Target, a tRNA(adenine(34)) deaminase from flowering plants: MTSQETHIFMELAIQQAKLAMGALEVPVGCVIVEDGKVIASGRNRTTETRNATRHAEMEAIDVLLEQWQKNGLSMTEVAKKFSNCSLYVTCEPCIMCASALSNLGIKEVFYGCSNDKFGGCGSILSLHLSDAVSPNKGFKCAGGIMAEEAVLLLRTFYEQGNPNAPKPHRPLAHQTTT

Starting binder, a 69-residue minibinder: QSLSEKLSELFRKKLEKGLSPDEAFEEVVKFAKENGDLTFEIFSLNDENFKKAFIKELYDYYIEYYDYQ

Computed backbone of the complex, before any changes:
């Protein structure tokens, strides 16, 4: 991908992040590209769906899986299609999303800002890197694309949230194995 | 409602019935298998990182939901 194409698609992911912020969701956006065309998009929908796993990447992946399931594609055929796809996301994929992308055989991932708490593409784990004994060979990964804009959206969202927001109560999730 | 949303709801309901997060996840995998869904293939790839992160996301949300209410 050229640097200009990368910027164009990240701009589209930023547009999805802005839609999320307007919907009072964490402003993370994602597009999936095949052969220079956006074939799916997604944004954070965790509050709207009451499902904390509905990150932008999972939303975009599910759009494609639903379409391809209707067309009767096997997992081998799905992996073949993902091997030609690039994913653009405004924030580093978390461990859940990075694992899913690796298992699906995504070709490459471009991201904006880092995810220092749960990032799976360099911050906490590096699930994009292949393991010599793993059947998954990983995926190409590059961050820092429009990162300042991605950070600004996140900062704006969390500053709206007011540090005095009700009850960020965490009983010790103290059984970390749970 | 998508299959992913149904799986999240099932996970929550199993926790409410007293199952551990690991037990609730196994019920989710079983349900996904019975429905023959491509999302099931992701969950069944025996990926401990995916499993733990998935459980963490749903469990943390479940705890916040009930404490916040």
């Amino acid at each position: 991908m050229t640097s200009q194409e990368t910027h164009i698609f990240m701009e589209l992911a930023i547009q999805q992040a802005k839609l999320a912020m307007g919907a009072l969701e964490v402003p993370v956006g994602c597009v999936i590209v095949e052969d220079g065309k956006v074939i799916a998009s997604g944004r954070n929908r965790t509050t709207e769906t009451r499902n904390a796993t509905r990150h932008a990447e999972m939303e975009a992946i599910d759009v494609l899986l639903e379409q391809w399931q209707k067309n009767g594609l096997s997992m081998t055929e799905v992996a073949k299609k993902f091997s030609n796809c690039s994913l653009y996301v405004t924030c580093e994929p978390c461990i859940m999303c990075a694992s899913a992308l690796s298992n699906l055989g995504i070709k490459e991932v471009f991201y904006g800002c880092s995810n220092d708490k749960f990032g799976g593409c360099g911050s906490i784990l590096s699930l994009h890197l292949s393991d010599a004994v793993s059947p998954n060979k990983g995926f190409k990964c590059a961050g820092g694309i429009m990162a300042e804009e991605a950070v600004l959206l996140l900062r704006t969202f969390y500053e709206q949230g007011n540090p005095n927001a009700p009850k960020p109560h965490r009983p010790l999730a103290h059984q970390t194995t749970t | 409602q998508s299959l992913s949303e149904k799986l999240s709801e099932l996970f929550r309901k199993k926790l409410e019935k007293g199952l551990s997060p690991d037990e609730a996840f196994e019920e989710v995998v079983k349900f996904a298998k019975e429905n023959g869904d491509l999302t099931f293939e992701i969950f069944s790839l025996n990926d401990e990182n995916f499993k733990k992160a998935f459980i963490k996301e749903l469990y943390d949300y479940y705890i916040e939901y009930y404490d916040y209410q």

The site mixes nonpolar helical surface with more polar loops. The binder's helix 4 lies across the target's I95, M96, S99, A100 and F118 and reaches the loop running from R50 to R54. Binder helix 1 meets that same loop, while helix 3 and the turn after it face the target's L65, Q69, M75, N103 and L104. All structures and binding outcomes here are computed by a model, and none is measured.

## Mutant 1: Y59G+I63L

Both edits fall in binder helix 4, where neither Y59 nor I63 makes lasting contact with the target. The pair is predicted to give a worse binder.

The mutant cannot be placed reliably, so contacts offer no explanation. Glycine favors helices poorly and removing a tyrosine may loosen the binder's fold, but the effect of I63L cannot be separated out.

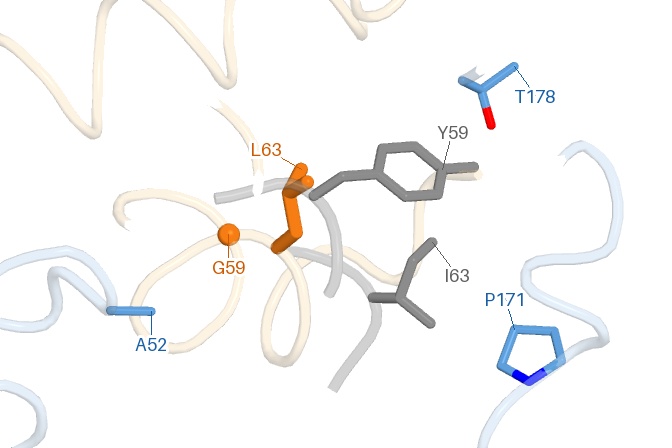
Y59G and I63L laid onto the earlier pose with target A52, P171 and T178, showing old side chains in gray, new ones in orange and target residues in blue. Here and below, any dashes link polar atoms that lie close in one sampled model; a bond that most other predictions lack is treated as absent in the text.

## Mutant 2: D22H+A53I

Binder D22, in helix 2, is off the interface, while A53, in helix 4, rests against the target's I95 and M96. The model points to a probable loss in affinity.

No dependable pose emerges. Alanine lets a helix approach a surface closely, and a branched isoleucine may not fit that gap, although D22H could also contribute.

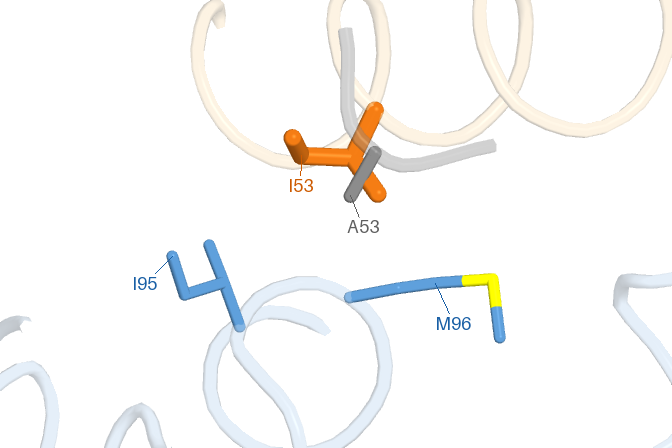
A53I with target I95 and M96.

## Mutant 3: K56E+E64K

These edits reverse two charges in binder helix 4. K56 lies against the target's F118, and E64 grazes its H169. In the prediction, the exchange seems not to matter for binding.

The binder shifts, E56 finds no steady partner, and K64 only brushes the target's R170 and P171. The lysine's contact with F118 appears dispensable, unless other changes offset its loss. The running best is still the starting design.

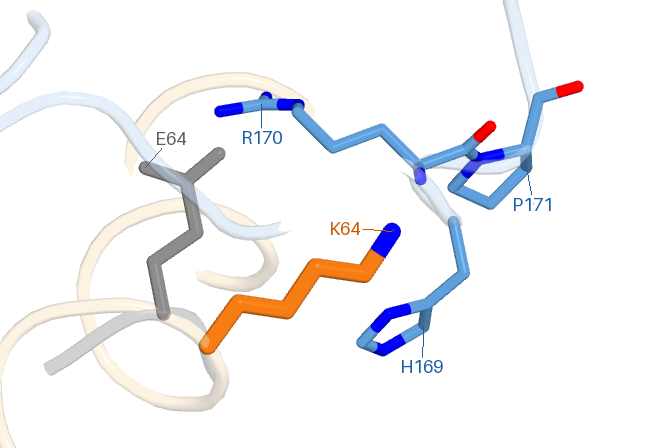
E64K with target H169, R170 and P171.

## Mutant 4: L7I+F43V

Binder L7 sits in helix 1 and F43 in the turn after helix 3, and neither touches the target consistently. The binder bearing both edits is predicted to engage the target more tightly than the running best does.

I7 stays off the interface, but V43 nestles against the target's A100 and L104 and forms a backbone hydrogen bond to N103. A compact nonpolar side chain plausibly settles where a phenyl ring cannot. The contacts point to F43V, though L7I may act through the fold. Both edits are carried forward.

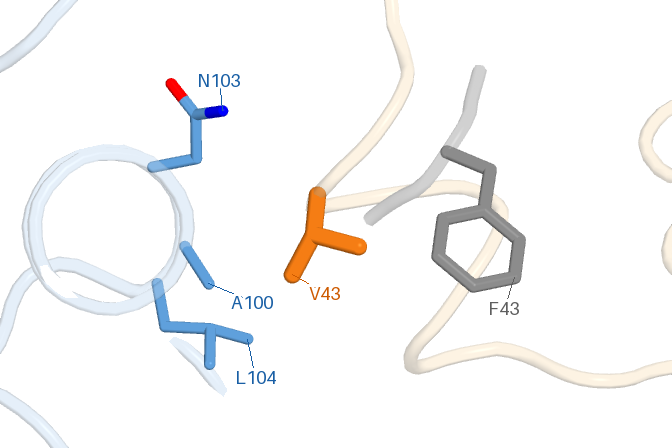
F43V with target A100, N103 and L104, the old binder laid onto the new pose.

## Mutant 5: G36P+V43I

Binder G36, in the loop before helix 3, hydrogen bonds through its backbone to the target's Q69. V43 holds the contacts with A100, N103 and L104 just described. Predicted affinity comes out far behind the running best.

The model finds no convincing arrangement of the complex. Proline restricts the backbone and lacks an amide hydrogen, so it may distort the loop, while isoleucine may overfill the space that valine occupies. Either could be responsible.

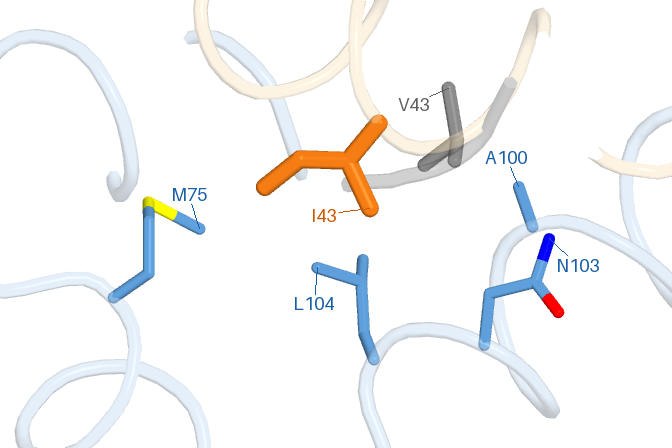
V43I with target M75, A100, N103 and L104.

## Mutant 6: L38E+E57K

Binder L38, in helix 3, leans on the target's Q69 and M75, and E57, in helix 4, on its A52 and F118. With these edits installed, the binder is expected to be greatly inferior.

Its position on the target becomes uncertain. One edit puts a carboxylate on a largely nonpolar contact, and the other puts a long, positive side chain among closely set target residues. Both are plausible liabilities, and their shares are unknown.

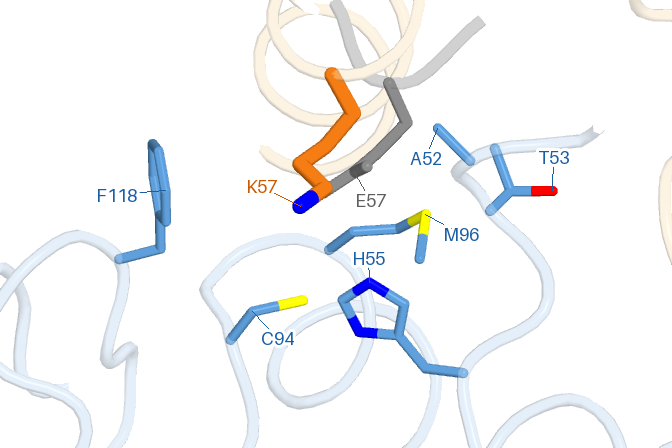
E57K with target A52, T53, H55, C94, M96 and F118.

## Mutant 7: E57D+Q69I

Binder E57, against the target's A52 and F118, is shortened by one methylene. The binder's own terminal Q69, which has no regular partner, becomes isoleucine. This is probably a worse binder, according to the model.

D57 only skims the target's A52, H55 and M96, and I69 grazes R50. Binder F54 also loses its contact with M96, and K56 its contact with F118. Aspartate may be too short to fill the site, leaving helix 4 less well seated, though Q69I is not excluded as a cause.

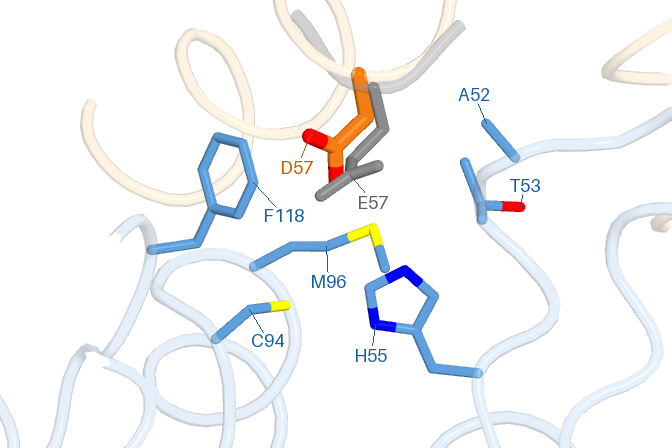
E57D with target A52, T53, H55, C94, M96 and F118.

## Mutant 8: L58I+Y66F

In binder helix 4, L58 touches the target's T53, while Y66 stays clear of the interface. The computed result is a likely loss in affinity.

I58 still reaches T53, and F66 remains unengaged. The losses appear nearby, as binder F54 parts from the target's M96 and E57 from A52. Branching closer to the backbone at position 58 may disturb how the helix sits, but the missing hydroxyl at 66 could matter too.

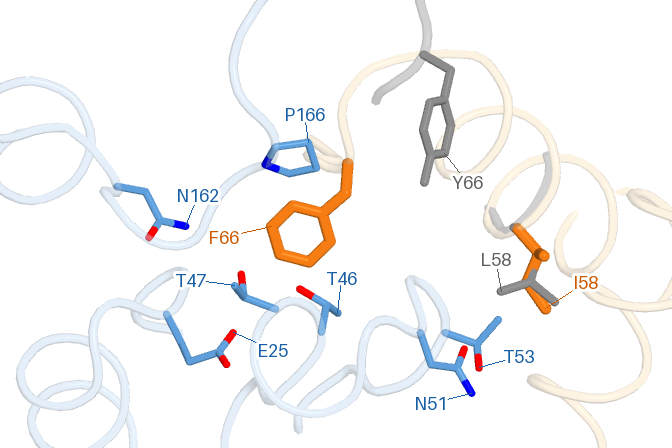
L58I and Y66F with target residues including N51, T53, N162 and P166.

## Mutant 9: S8N+F54E

Binder S8, in helix 1, touches the target's N51. F54, in helix 4, sets its ring against T53 and M96. The edits appear to hurt predicted binding severely.

No trustworthy pose remains. The likelier cause is the replacement of an aromatic ring with a charge that is costly to bury beside methionine, although the larger asparagine at 8 is not tested alone.

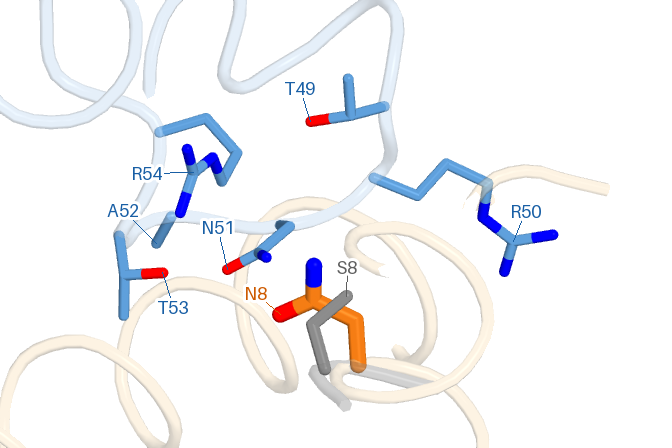
S8N laid onto the earlier pose, with the target stretch from T49 to R54.

## Mutant 10: F50Q

Binder F50, early in helix 4, covers the target's M96, S99 and A100. The mutant is predicted to engage the target far less tightly than the running best does.

The model can no longer settle on a binding position. Because the edit stands alone, the loss belongs to this residue. A flexible, polar glutamine presumably cannot replace the broad nonpolar face that phenylalanine presents to the target helix.

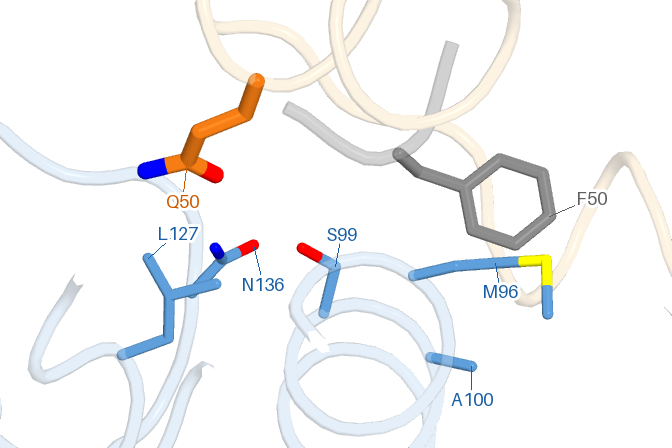
F50Q laid onto the earlier pose, with target M96, S99, A100, L127 and N136.

## Mutant 11: L58F+Y68K

Binder L58, in contact with the target's T53, is enlarged, and Y68, in the tail and without a steady partner, becomes lysine. Against the running best, computed affinity comes out behind.

F58 keeps the T53 contact and K68 makes none, but the binder shifts. As in mutant 8, binder F54 leaves the target's M96 and E57 leaves A52. The repetition suggests that leucine's shape helps seat its neighbors, though both mutants carry a second edit.

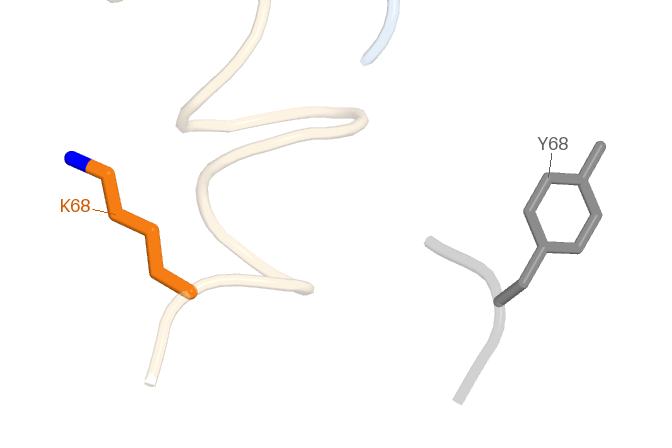
Y68K, with the old binder laid onto the new pose and no target residue near enough to be drawn.

## Mutant 12: F54Y

This edit adds a hydroxyl to binder F54, the ring that meets the target's T53 and M96. With it installed, the binder is expected to be far superior.

Y54 keeps the same partners, and the changes occur elsewhere. Binder L38 and I42 now reach the target's L65, and E57 hydrogen bonds to H55. Meanwhile binder T39 lets go of L65, and V43 loses both L104 and its hydrogen bond to N103.

Tyrosine preserves the aromatic surface that glutamate lacks, and its polar tip may encourage a better overall seating. No hydrogen bond from the hydroxyl is evident, so the contacts do not fully explain the size of the gain. F54Y joins the running best.

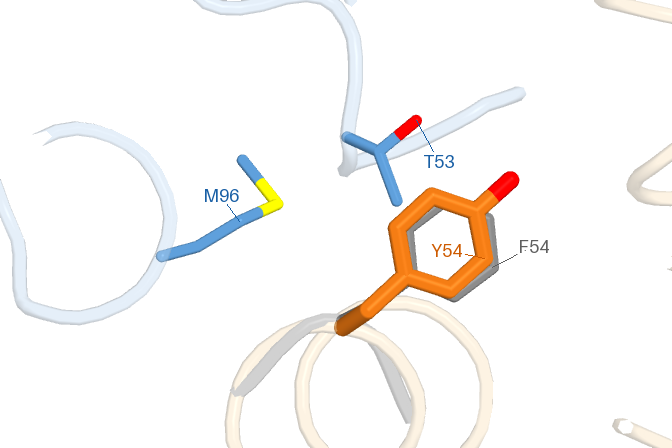
F54Y with target T53 and M96.

## Mutant 13: S4P+E57H

Binder S4, near the start of helix 1, touches the target's T49 and R54 and makes a backbone hydrogen bond to N51. E57 now lies against A52 and T53 and hydrogen bonds to H55. The prediction is of a better binder.

P4 retains serine's contacts and adds packing against N51. H57 gives up the hydrogen bond and T53 but fits among A52, H55, M96 and F118, and binder K56 regains F118. Proline is well tolerated in a helix's first turn, and a flat, largely neutral imidazole may fill its site better than short aspartate or long, charged lysine. The credit cannot be divided, and both edits are kept.

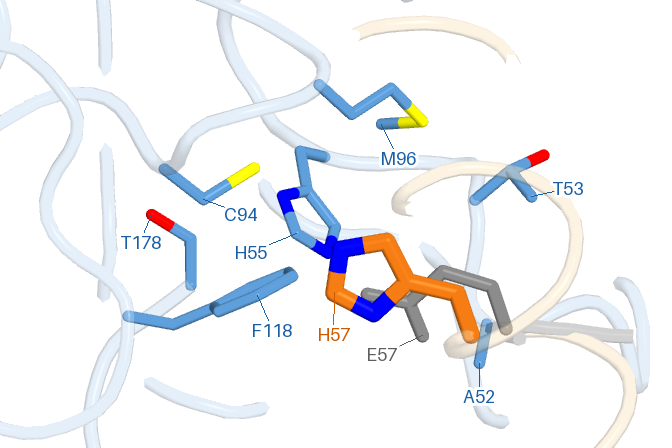
E57H with target residues including A52, H55, M96 and F118.

## Mutant 14: D47N

Binder D47, in the loop before helix 4, hydrogen bonds to the target's N103. The model indicates no real difference in affinity.

N47 makes a hydrogen bond to the same residue. Either side chain can pair with an amide, so the negative charge seems unnecessary. The running best keeps D47.

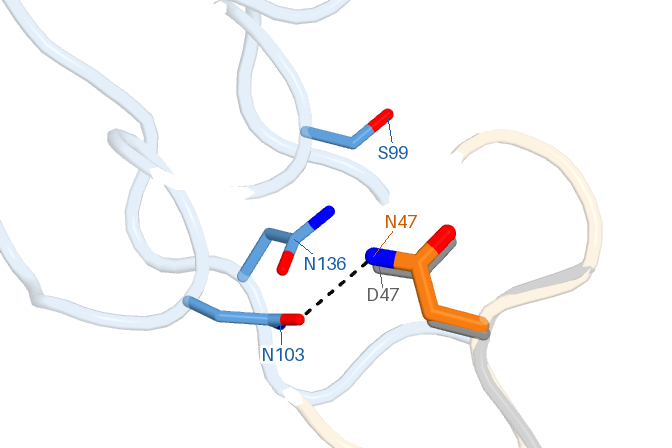
D47N with target S99, N103 and N136.

## Mutant 15: S20T+N49Y

Binder S20 is in a loop off the interface, and N49, at the start of helix 4, touches the target's L127. These edits seem to leave predicted binding unchanged.

T20 remains unengaged, while Y49 spans the target's L125 and L127. The added contact may be too exposed to contribute much, and neither edit is retained.

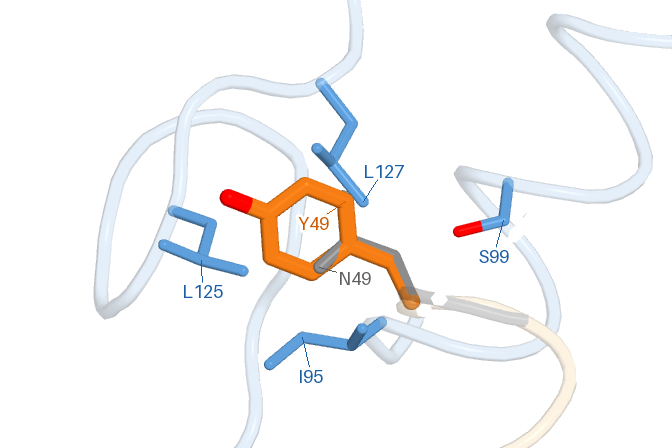
N49Y with target I95, S99, L125 and L127.

## Mutant 16: T39I+N49Y

Binder N49, beside the target's L127, again becomes tyrosine. The accompanying edit is at T39 in helix 3, which grazes the target's M58 and D62. This binder is predicted to engage the target about as tightly as the running best does.

I39 rests on M58 and Y49 again covers both leucines. Binder E64 and Y65 gain contacts with the target's R170 and P166, respectively, but binder D37 comes close to the like-charged target D62. That repulsion may cancel the added packing, or the new contacts may simply be worth little. The edits are not carried forward.

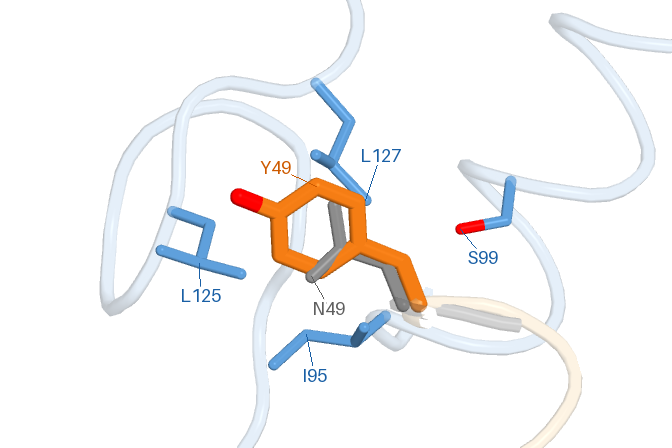
N49Y with target residues including L125 and L127.

## The resulting design

The best design overall is mutant 13, which carries S4P+L7I+F43V+F54Y+E57H. It is modelled with a confident interface and predicted to bind far better than the starting design.

Final binder: QSLPEKISELFRKKLEKGLSPDEAFEEVVKFAKENGDLTFEIVSLNDENFKKAYIKHLYDYYIEYYDYQ

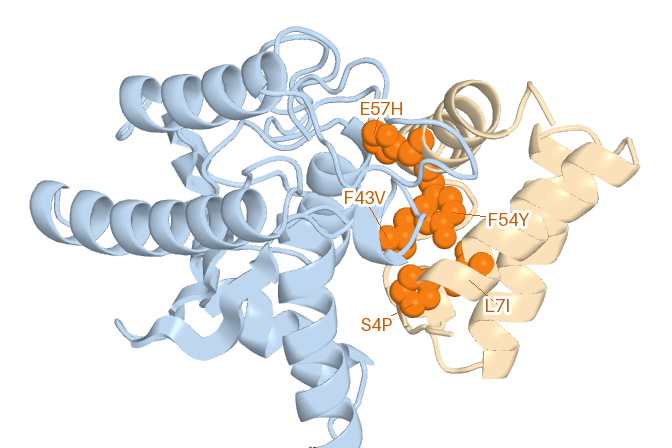
The whole final complex, with the target in pale blue, the binder in pale orange and side chains that differ from the start as orange spheres.

## What the target favors

The predictions favor a close-fitting, largely aromatic helix 4 face around the target's M96. The firmest evidence, from single edits, is for phenylalanine over glutamine at binder position 50 and tyrosine over phenylalanine at 54. Paired edits suggest a small alanine at 53 against the target's I95 and M96, histidine at 57 among A52, H55 and F118, and leucine at 58 against T53.

Around this core, the modelled binder uses nonpolar L38 and I42 on the target's L65 and its neighbors, a compact V43 at A100, and aspartate or asparagine at 47 to hydrogen bond with N103. Binder P4, S8 and Y61 lie along the target loop around N51, and E5 forms a salt bridge with R50.

The predictions argue against polar or charged replacements for the rings at 50 and 54. Less certainly, they disfavor charge at 38, lysine or aspartate at 57, extra bulk at 43 and 53, reshaping 58, proline at 36 and glycine at 59. Additional nonpolar contact at 39 and 49 brings no predicted gain.